An antibody Fv against a Chloroflexota glutaredoxin family protein

The binder covers a patch of helix and loop on a glutaredoxin family protein from a Chloroflexota bacterium, where charged side chains lie among prolines and small hydrophobic residues. The target sequence may represent just one domain of the protein. All structures here are computed, and each reported effect rests on a prediction of interface quality, with nothing measured.

The target sequence is MIRVRLMARPDCGLCDEALGALRRLSRRTSLDIERVDVTRDPDLLGRYLVRVPVLVVGGAELDAAGIDDAAIGRWLDEVAG

The starting Fv is VH: DVQLQESGPSLVKPSQTLSLTCSVTGDSITSDIWSWIRKFPGNRLEYMGYVSSSGKTYYNPSLKSRISITRDTSKNQYYLDLNSVTTEDTATYYCANFLLEYWGQGTLVTVSA VL: DIVLTQSPATLSVTPGNSVSLSCRASQSILDLLHWYQQKSHESPRLLIKYASTRASGIPSRFRGRGRGTRFRLSINSVETEDFGMYFCQQLYGLPFTFGGGTKLEIK

Predicted starting complex, target first:
Amino acid sequence: MIRVRLMARPDCGLCDEALGALRRLSRRTSLDIERVDVTRDPDLLGRYLVRVPVLVVGGAELDAAGIDDAAIGRWLDEVAG
Amino acid sequence: DVQLQESGPSLVKPSQTLSLTCSVTGDSITSDIWSWIRKFPGNRLEYMGYVSSSGKTYYNPSLKSRISITRDTSKNQYYLDLNSVTTEDTATYYCANFLLEYWGQGTLVTVSA
Amino acid sequence: DIVLTQSPATLSVTPGNSVSLSCRASQSILDLLHWYQQKSHESPRLLIKYASTRASGIPSRFRGRGRGTRFRLSINSVETEDFGMYFCQQLYGLPFTFGGGTKLEIK
């Protein structure tokens, strides 16, 4: 089980695409997906607002705007190992 | 439905502290970041600062050390204090959430001798 | 501070005609720009989020577009309730800043 947080904001098409990619990947990799609204926390806002969507697993981050399912999947395999 | 309502005095003398309250209903103030904005005569809007649910604050540098934003979670209220006011602080003051989606109705505060 | 320059300062229009309002940023702000309407004695009303997404309840005659430094608000077939002030506001950096406004008035 890989616990992945998707740092996102409301009204973000690229965030929705990243969530879709994670959901497709969860069909073959055990994922616990949490979408986090960065606009509700000033620390998250300062760190992520201009960067969303960002995937976070433990201490590792991936800027996920416009990257495909395969790239996300390879990253998830790397950070889980 | 989130609703915000400003309250406080409409007249403040120079050198005094302007103190306003924002009452929030329809959501807990711990669920968002809460802002103060003011609109000067002549339609210039200025973002003043925010307070978060954890008590973190941000203040516009243009206000230097004159501004303080605080909250009382038990009353679901947050507050603006602006000290050492001058006539240049005459404005309509608004409370709003962080992303400025929900605004109070505004309260005009006049600074005059 | 990020400066937002709105033009024109005043725009006179006959109801039924269409208008376009401009907002230019002093640096790239991506799509992190909101548009507001403010009528006399009212608080600002959010019209457009993130350059192009209409806020809840906003009629389809309002359309926003732009990214980077150049943004426009279009109002197709202006109605009498549309007259008032329009402001842009950036969310890219603190302090958040506003444009100087465009007054939309009846011709």

HC and LC mark the binder's heavy and light chains, and residues are numbered sequentially along each chain, without an antibody numbering scheme. In the starting model, HC lies over target T39, R40, D41, P42, D43 and L45. LC meets target V50 and the loop carrying R9 and D11. Each design makes one substitution in the running best, which at the outset is the starting Fv.

The likely effect of LC Y50V is that binding gets weaker. The tyrosine, in CDR-L2, rests against target R9 and D11, and with valine the complex can no longer be placed with confidence. An aromatic ring offers a broad face to an arginine side chain, and a short, branched valine probably cannot cover the same ground. The tyrosine stays.

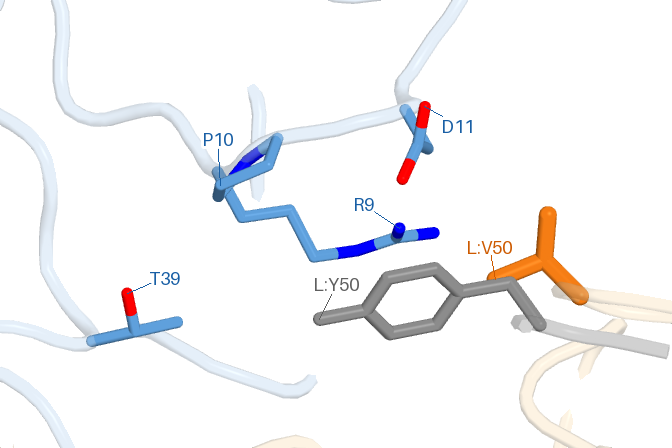
LC Y50V is shown beside target R9, P10, D11 and T39, with the old side chain in gray, the new one in orange and the target's residues in blue. The close-ups each come from a single predicted structure, whose polar contacts are dashed; the discussion ignores those that don't recur across predictions.

HC D32Y is worth a look, because it is predicted to impair binding to the target. This CDR-H1 aspartate only grazes target R40, and the tyrosine variant has no reliable modelled arrangement. Despite the light contact, a negative charge near the arginine may be useful, or the ring may be too bulky for the space. The running best is unchanged.

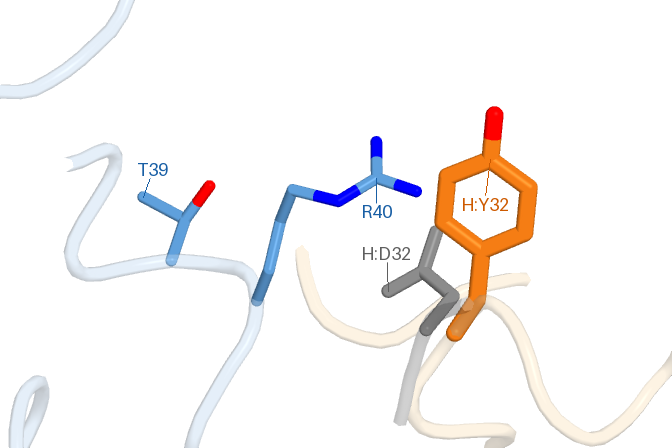
HC D32Y is shown with target T39 and R40.

The LC Y50W form of the binder is predicted to grip the target more tightly. Tryptophan lies against target R9 and D11, just as tyrosine does. With the partners unchanged, a plausible explanation is that the larger ring system covers them more fully while keeping the aromatic face that valine lacks. This design becomes the running best.

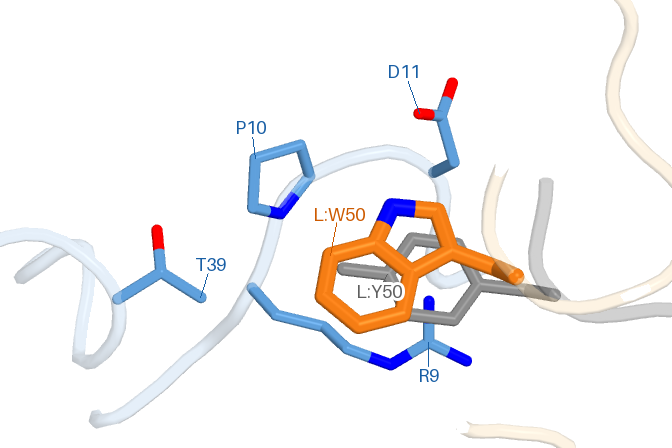
LC Y50W is shown with target R9, P10, D11 and T39.

The binder is next altered by LC T53L, and its modelled grip on the target is thereby tightened. The threonine, also in CDR-L2, only brushes target D11, whereas leucine settles against it. Leucine cannot pair with a charge, so the gain probably comes from nonpolar contact with the carbon portion of the aspartate, whose carboxylate has a partner in LC K49. LC L53 is carried forward alongside LC W50.

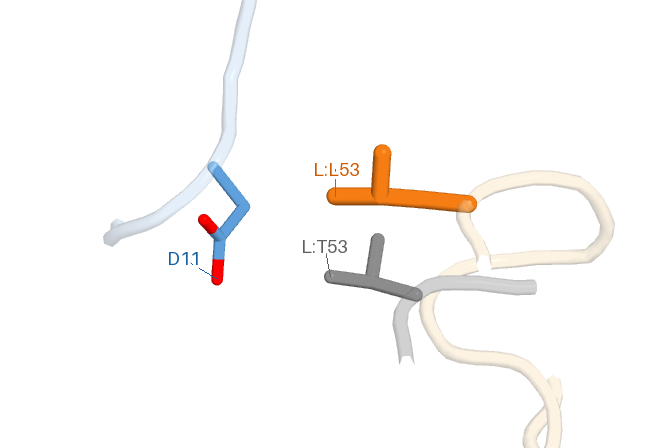
LC T53L is shown with target D11.

The likely effect of HC S52K is that binding gets much weaker. The small CDR-H2 serine sits against target P42, and lysine leaves the placement of the binder uncertain. A positive charge might seem well suited to a site flanked by target D41 and D43, but the result suggests that there is too little room for a long side chain. The serine is retained.

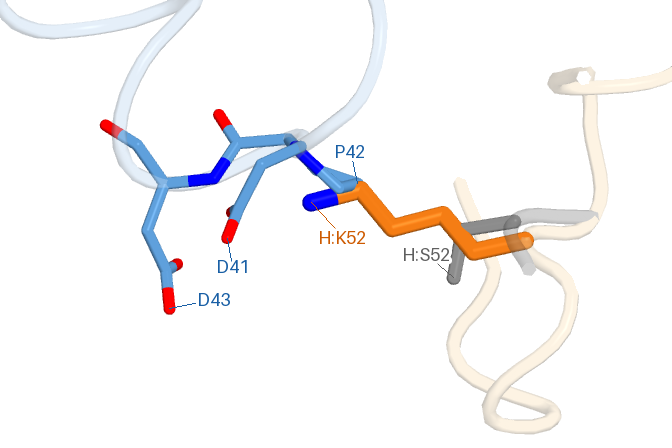
HC S52K, laid onto the earlier design's pose, is shown with target D41, P42 and D43.

LC L53V leaves predicted binding to the target about where it is. Valine keeps the contact that leucine makes with target D11. Since valine is close to threonine in shape, the earlier gain at this position may owe more to nonpolar character than to leucine's extra length. With nothing to choose between them, the running best keeps leucine.

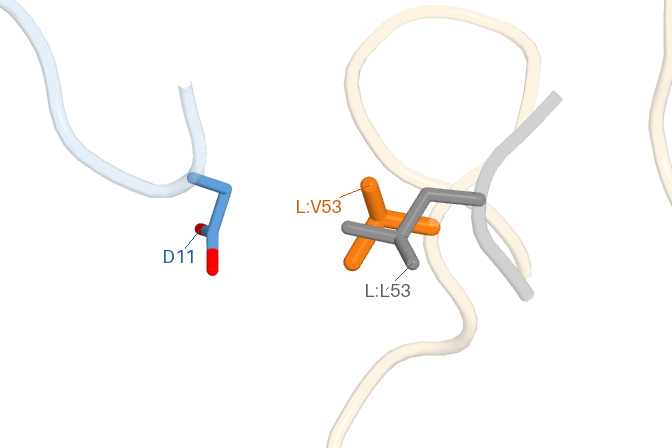
LC L53V is shown with target D11.

The LC W50Y form, which restores the original tyrosine, is expected to grip the target about as tightly as the running best. In this comparison tryptophan lies against target R9, while tyrosine meets both R9 and D11, and elsewhere LC L32 loses its contact with target V50. Tryptophan's earlier advantage therefore does not reappear with LC L53 present, perhaps because the leucine now supplies some of the same coverage of the target loop. Either ring appears to serve, and LC W50 stays.

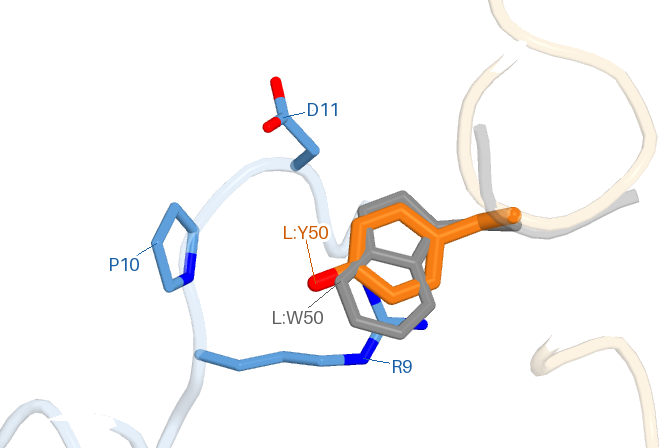
LC W50Y is shown with target R9, P10 and D11.

The binder is altered by HC S52R, and its computed grip is thereby greatly loosened. The serine's contact with target P42 gives way to a complex that cannot be modelled with any assurance. Arginine repeats the behavior of lysine, which supports the idea of a tight space beside the proline. Both are long and positive, however, so size and charge cannot be separated as causes. HC S52 remains.

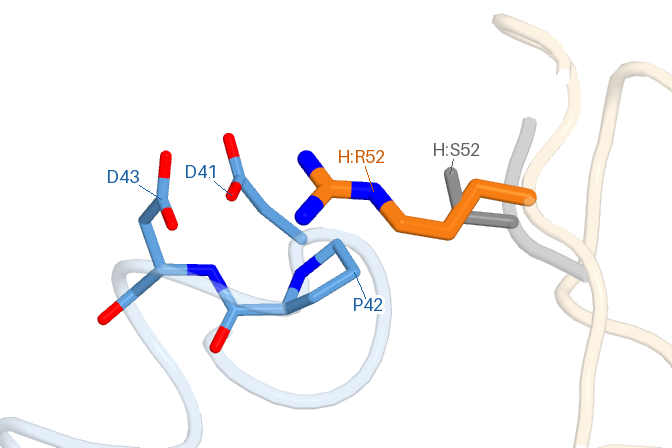
HC S52R, laid onto the earlier design's pose, is shown with target D41, P42 and D43.

The likely effect of HC F98L is that binding gets much stronger. Phenylalanine at this CDR-H3 position contacts target L45, and leucine keeps that contact while also reaching target T39. The smaller, branched side chain probably fits between these helical residues better than a flat, rigid ring, so hydrophobic shape seems to count for more here than bulk. HC L98 joins LC W50 and LC L53 in the running best.

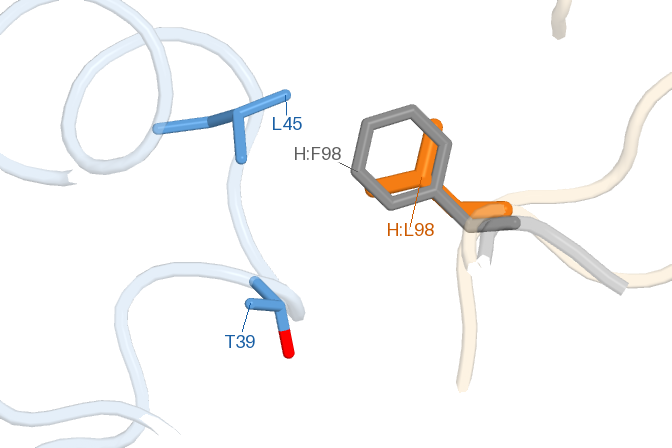
HC F98L is shown with target T39 and L45.

HC S31T makes no appreciable difference to predicted binding. Serine and threonine both hydrogen bond to target R40 through the backbone of CDR-H1. A main-chain bond need not depend much on the side chain, which would explain why an added methyl group passes unnoticed. The running best keeps serine.

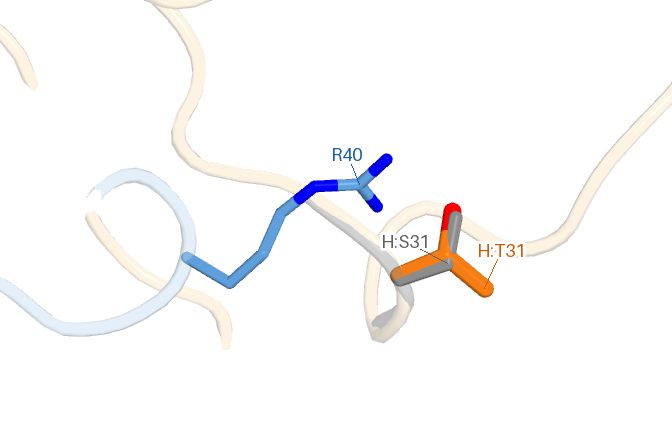
HC S31T is shown with target R40.

The HC D32L form of the binder is predicted to grip the target less tightly. In the running best the aspartate lightly touches target T39 and R40, and leucine retains only the glancing contact with R40. Leucine is much closer to aspartate in size than tyrosine is, so bulk alone is a poor explanation for both losses. Each removes a carboxylate, which may attract the arginine or help shape the binder's loop. The aspartate stays.

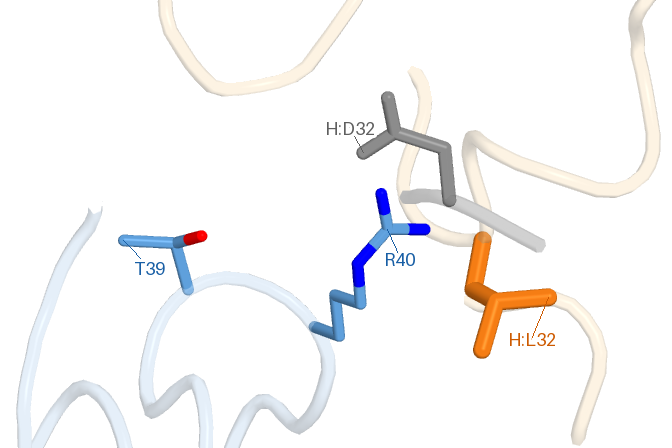
HC D32L is shown with target T39 and R40.

With HC Y50V, the binder's modelled grip on the target is greatly loosened. This CDR-H2 tyrosine lies against target P42, while valine makes no consistent contact with the target. Aromatic rings stack well on proline rings, and valine is probably too short to replace that surface. HC Y50 is kept.

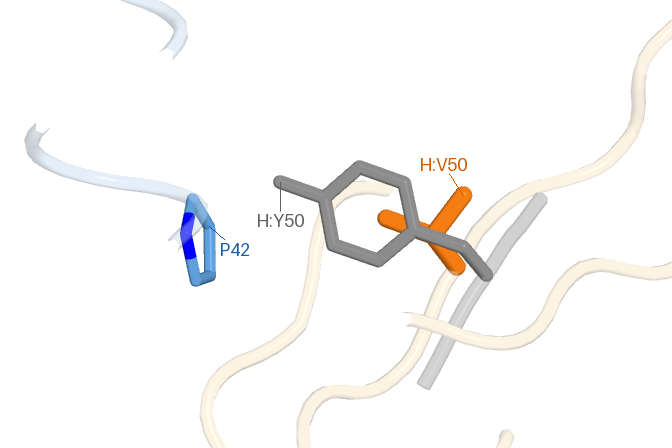
HC Y50V is shown with target P42.

The likely effect of LC L91S is that binding gets weaker. Leucine and serine at this CDR-L3 position both make only marginal contact with target L49, so the direct contact does not explain the result. Elsewhere, LC L32 loses its contact with target V50 and HC D32 gains a salt bridge to target R40. The leucine may support neighboring binder loops, though the same LC L32 contact disappears with LC W50Y at no clear cost. The new salt bridge does not rescue the design, and leucine stays.

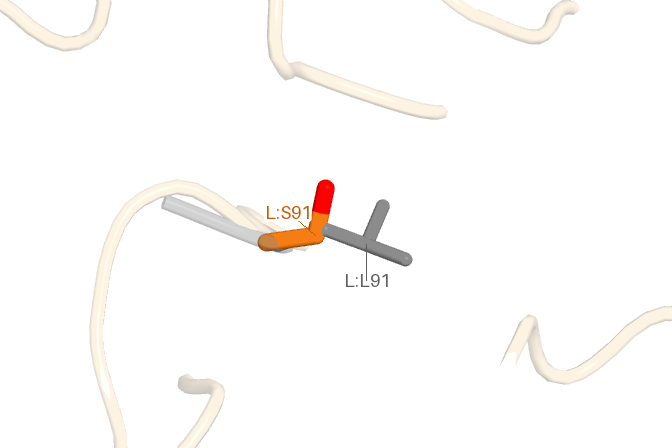
LC L91S is shown, with no target residue close enough to be drawn.

HC K56M is worth a look, because it is predicted to impair binding to the target. In the running best this CDR-H2 lysine leans on target P42 and forms a salt bridge with target D43. Methionine, similar in length but uncharged, keeps the proline contact and loses the salt bridge. That points to the charge pair as the useful feature, and the lysine is retained.

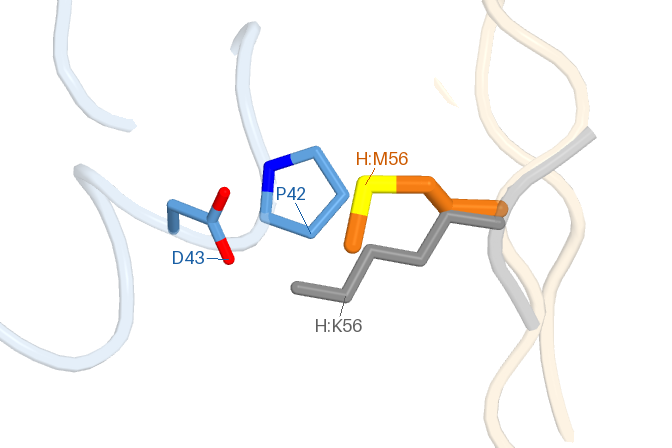
HC K56M is shown with target P42 and D43.

The HC I33D form of the binder is expected to grip the target far less tightly. The CDR-H1 isoleucine nestles against target R40, D41 and P42, and with aspartate the model finds no dependable way to seat the binder. The substitution removes a hydrophobic surface and would put a negative charge near target D41, costs that probably outweigh any attraction to R40. The isoleucine stays.

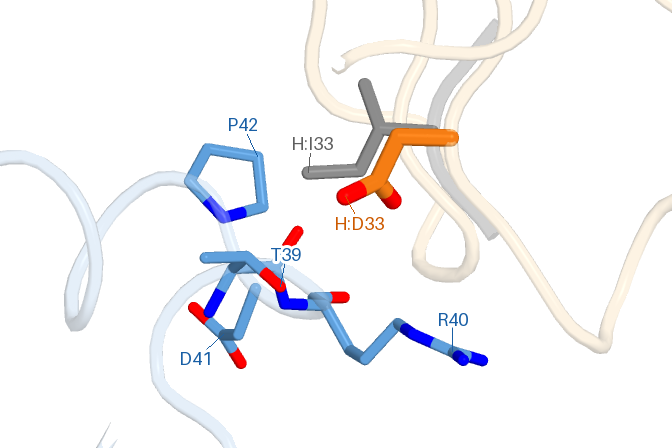
HC I33D, laid onto the earlier design's pose, is shown with target T39, R40, D41 and P42.

The best design overall carries LC Y50W, LC T53L and HC F98L. Its interface is modelled with confidence, and its predicted binding is much stronger than that of the starting Fv.

Its sequence is VH: DVQLQESGPSLVKPSQTLSLTCSVTGDSITSDIWSWIRKFPGNRLEYMGYVSSSGKTYYNPSLKSRISITRDTSKNQYYLDLNSVTTEDTATYYCANLLLEYWGQGTLVTVSA VL: DIVLTQSPATLSVTPGNSVSLSCRASQSILDLLHWYQQKSHESPRLLIKWASLRASGIPSRFRGRGRGTRFRLSINSVETEDFGMYFCQQLYGLPFTFGGGTKLEIK

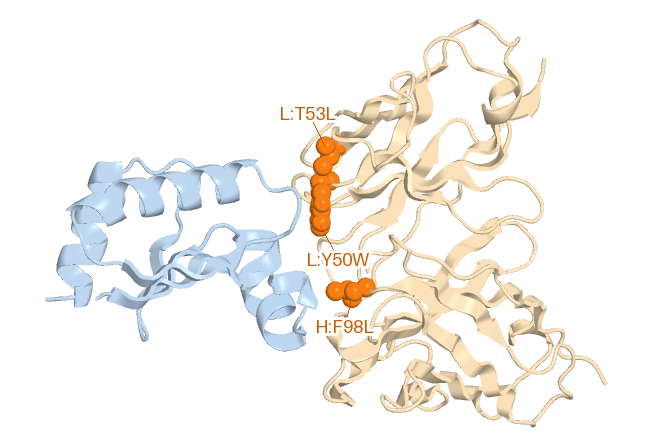
The whole final complex is shown with the target in pale blue, the binder in pale orange and the side chains that differ from the start as orange spheres.

Against this target, the predictions favor a close fit around target P42, with a hydrophobic isoleucine at HC 33, an aromatic ring at HC 50 and a small serine at HC 52. They favor a positive charge at HC 56 to pair with target D43, aspartate at HC 32 near target R40, and leucine over phenylalanine at HC 98, against target T39 and L45. HC 31 accepts serine or threonine. At the target's R9 and D11 loop, they favor tryptophan or tyrosine at LC 50 and leucine or valine at LC 53, and they prefer leucine to serine at LC 91.

The salt bridges from LC D31 to target R9 and LC K49 to target D11 persist in the final model, as do the contacts of HC L99 with target T39 and of LC L30 and Y92 with target V50, but these binder positions are untested. The predictions argue against shrinking either position 50 ring to valine, placing a long basic residue at HC 52 or an acid at HC 33, and trading the charges at HC 32 and HC 56 for hydrophobic side chains.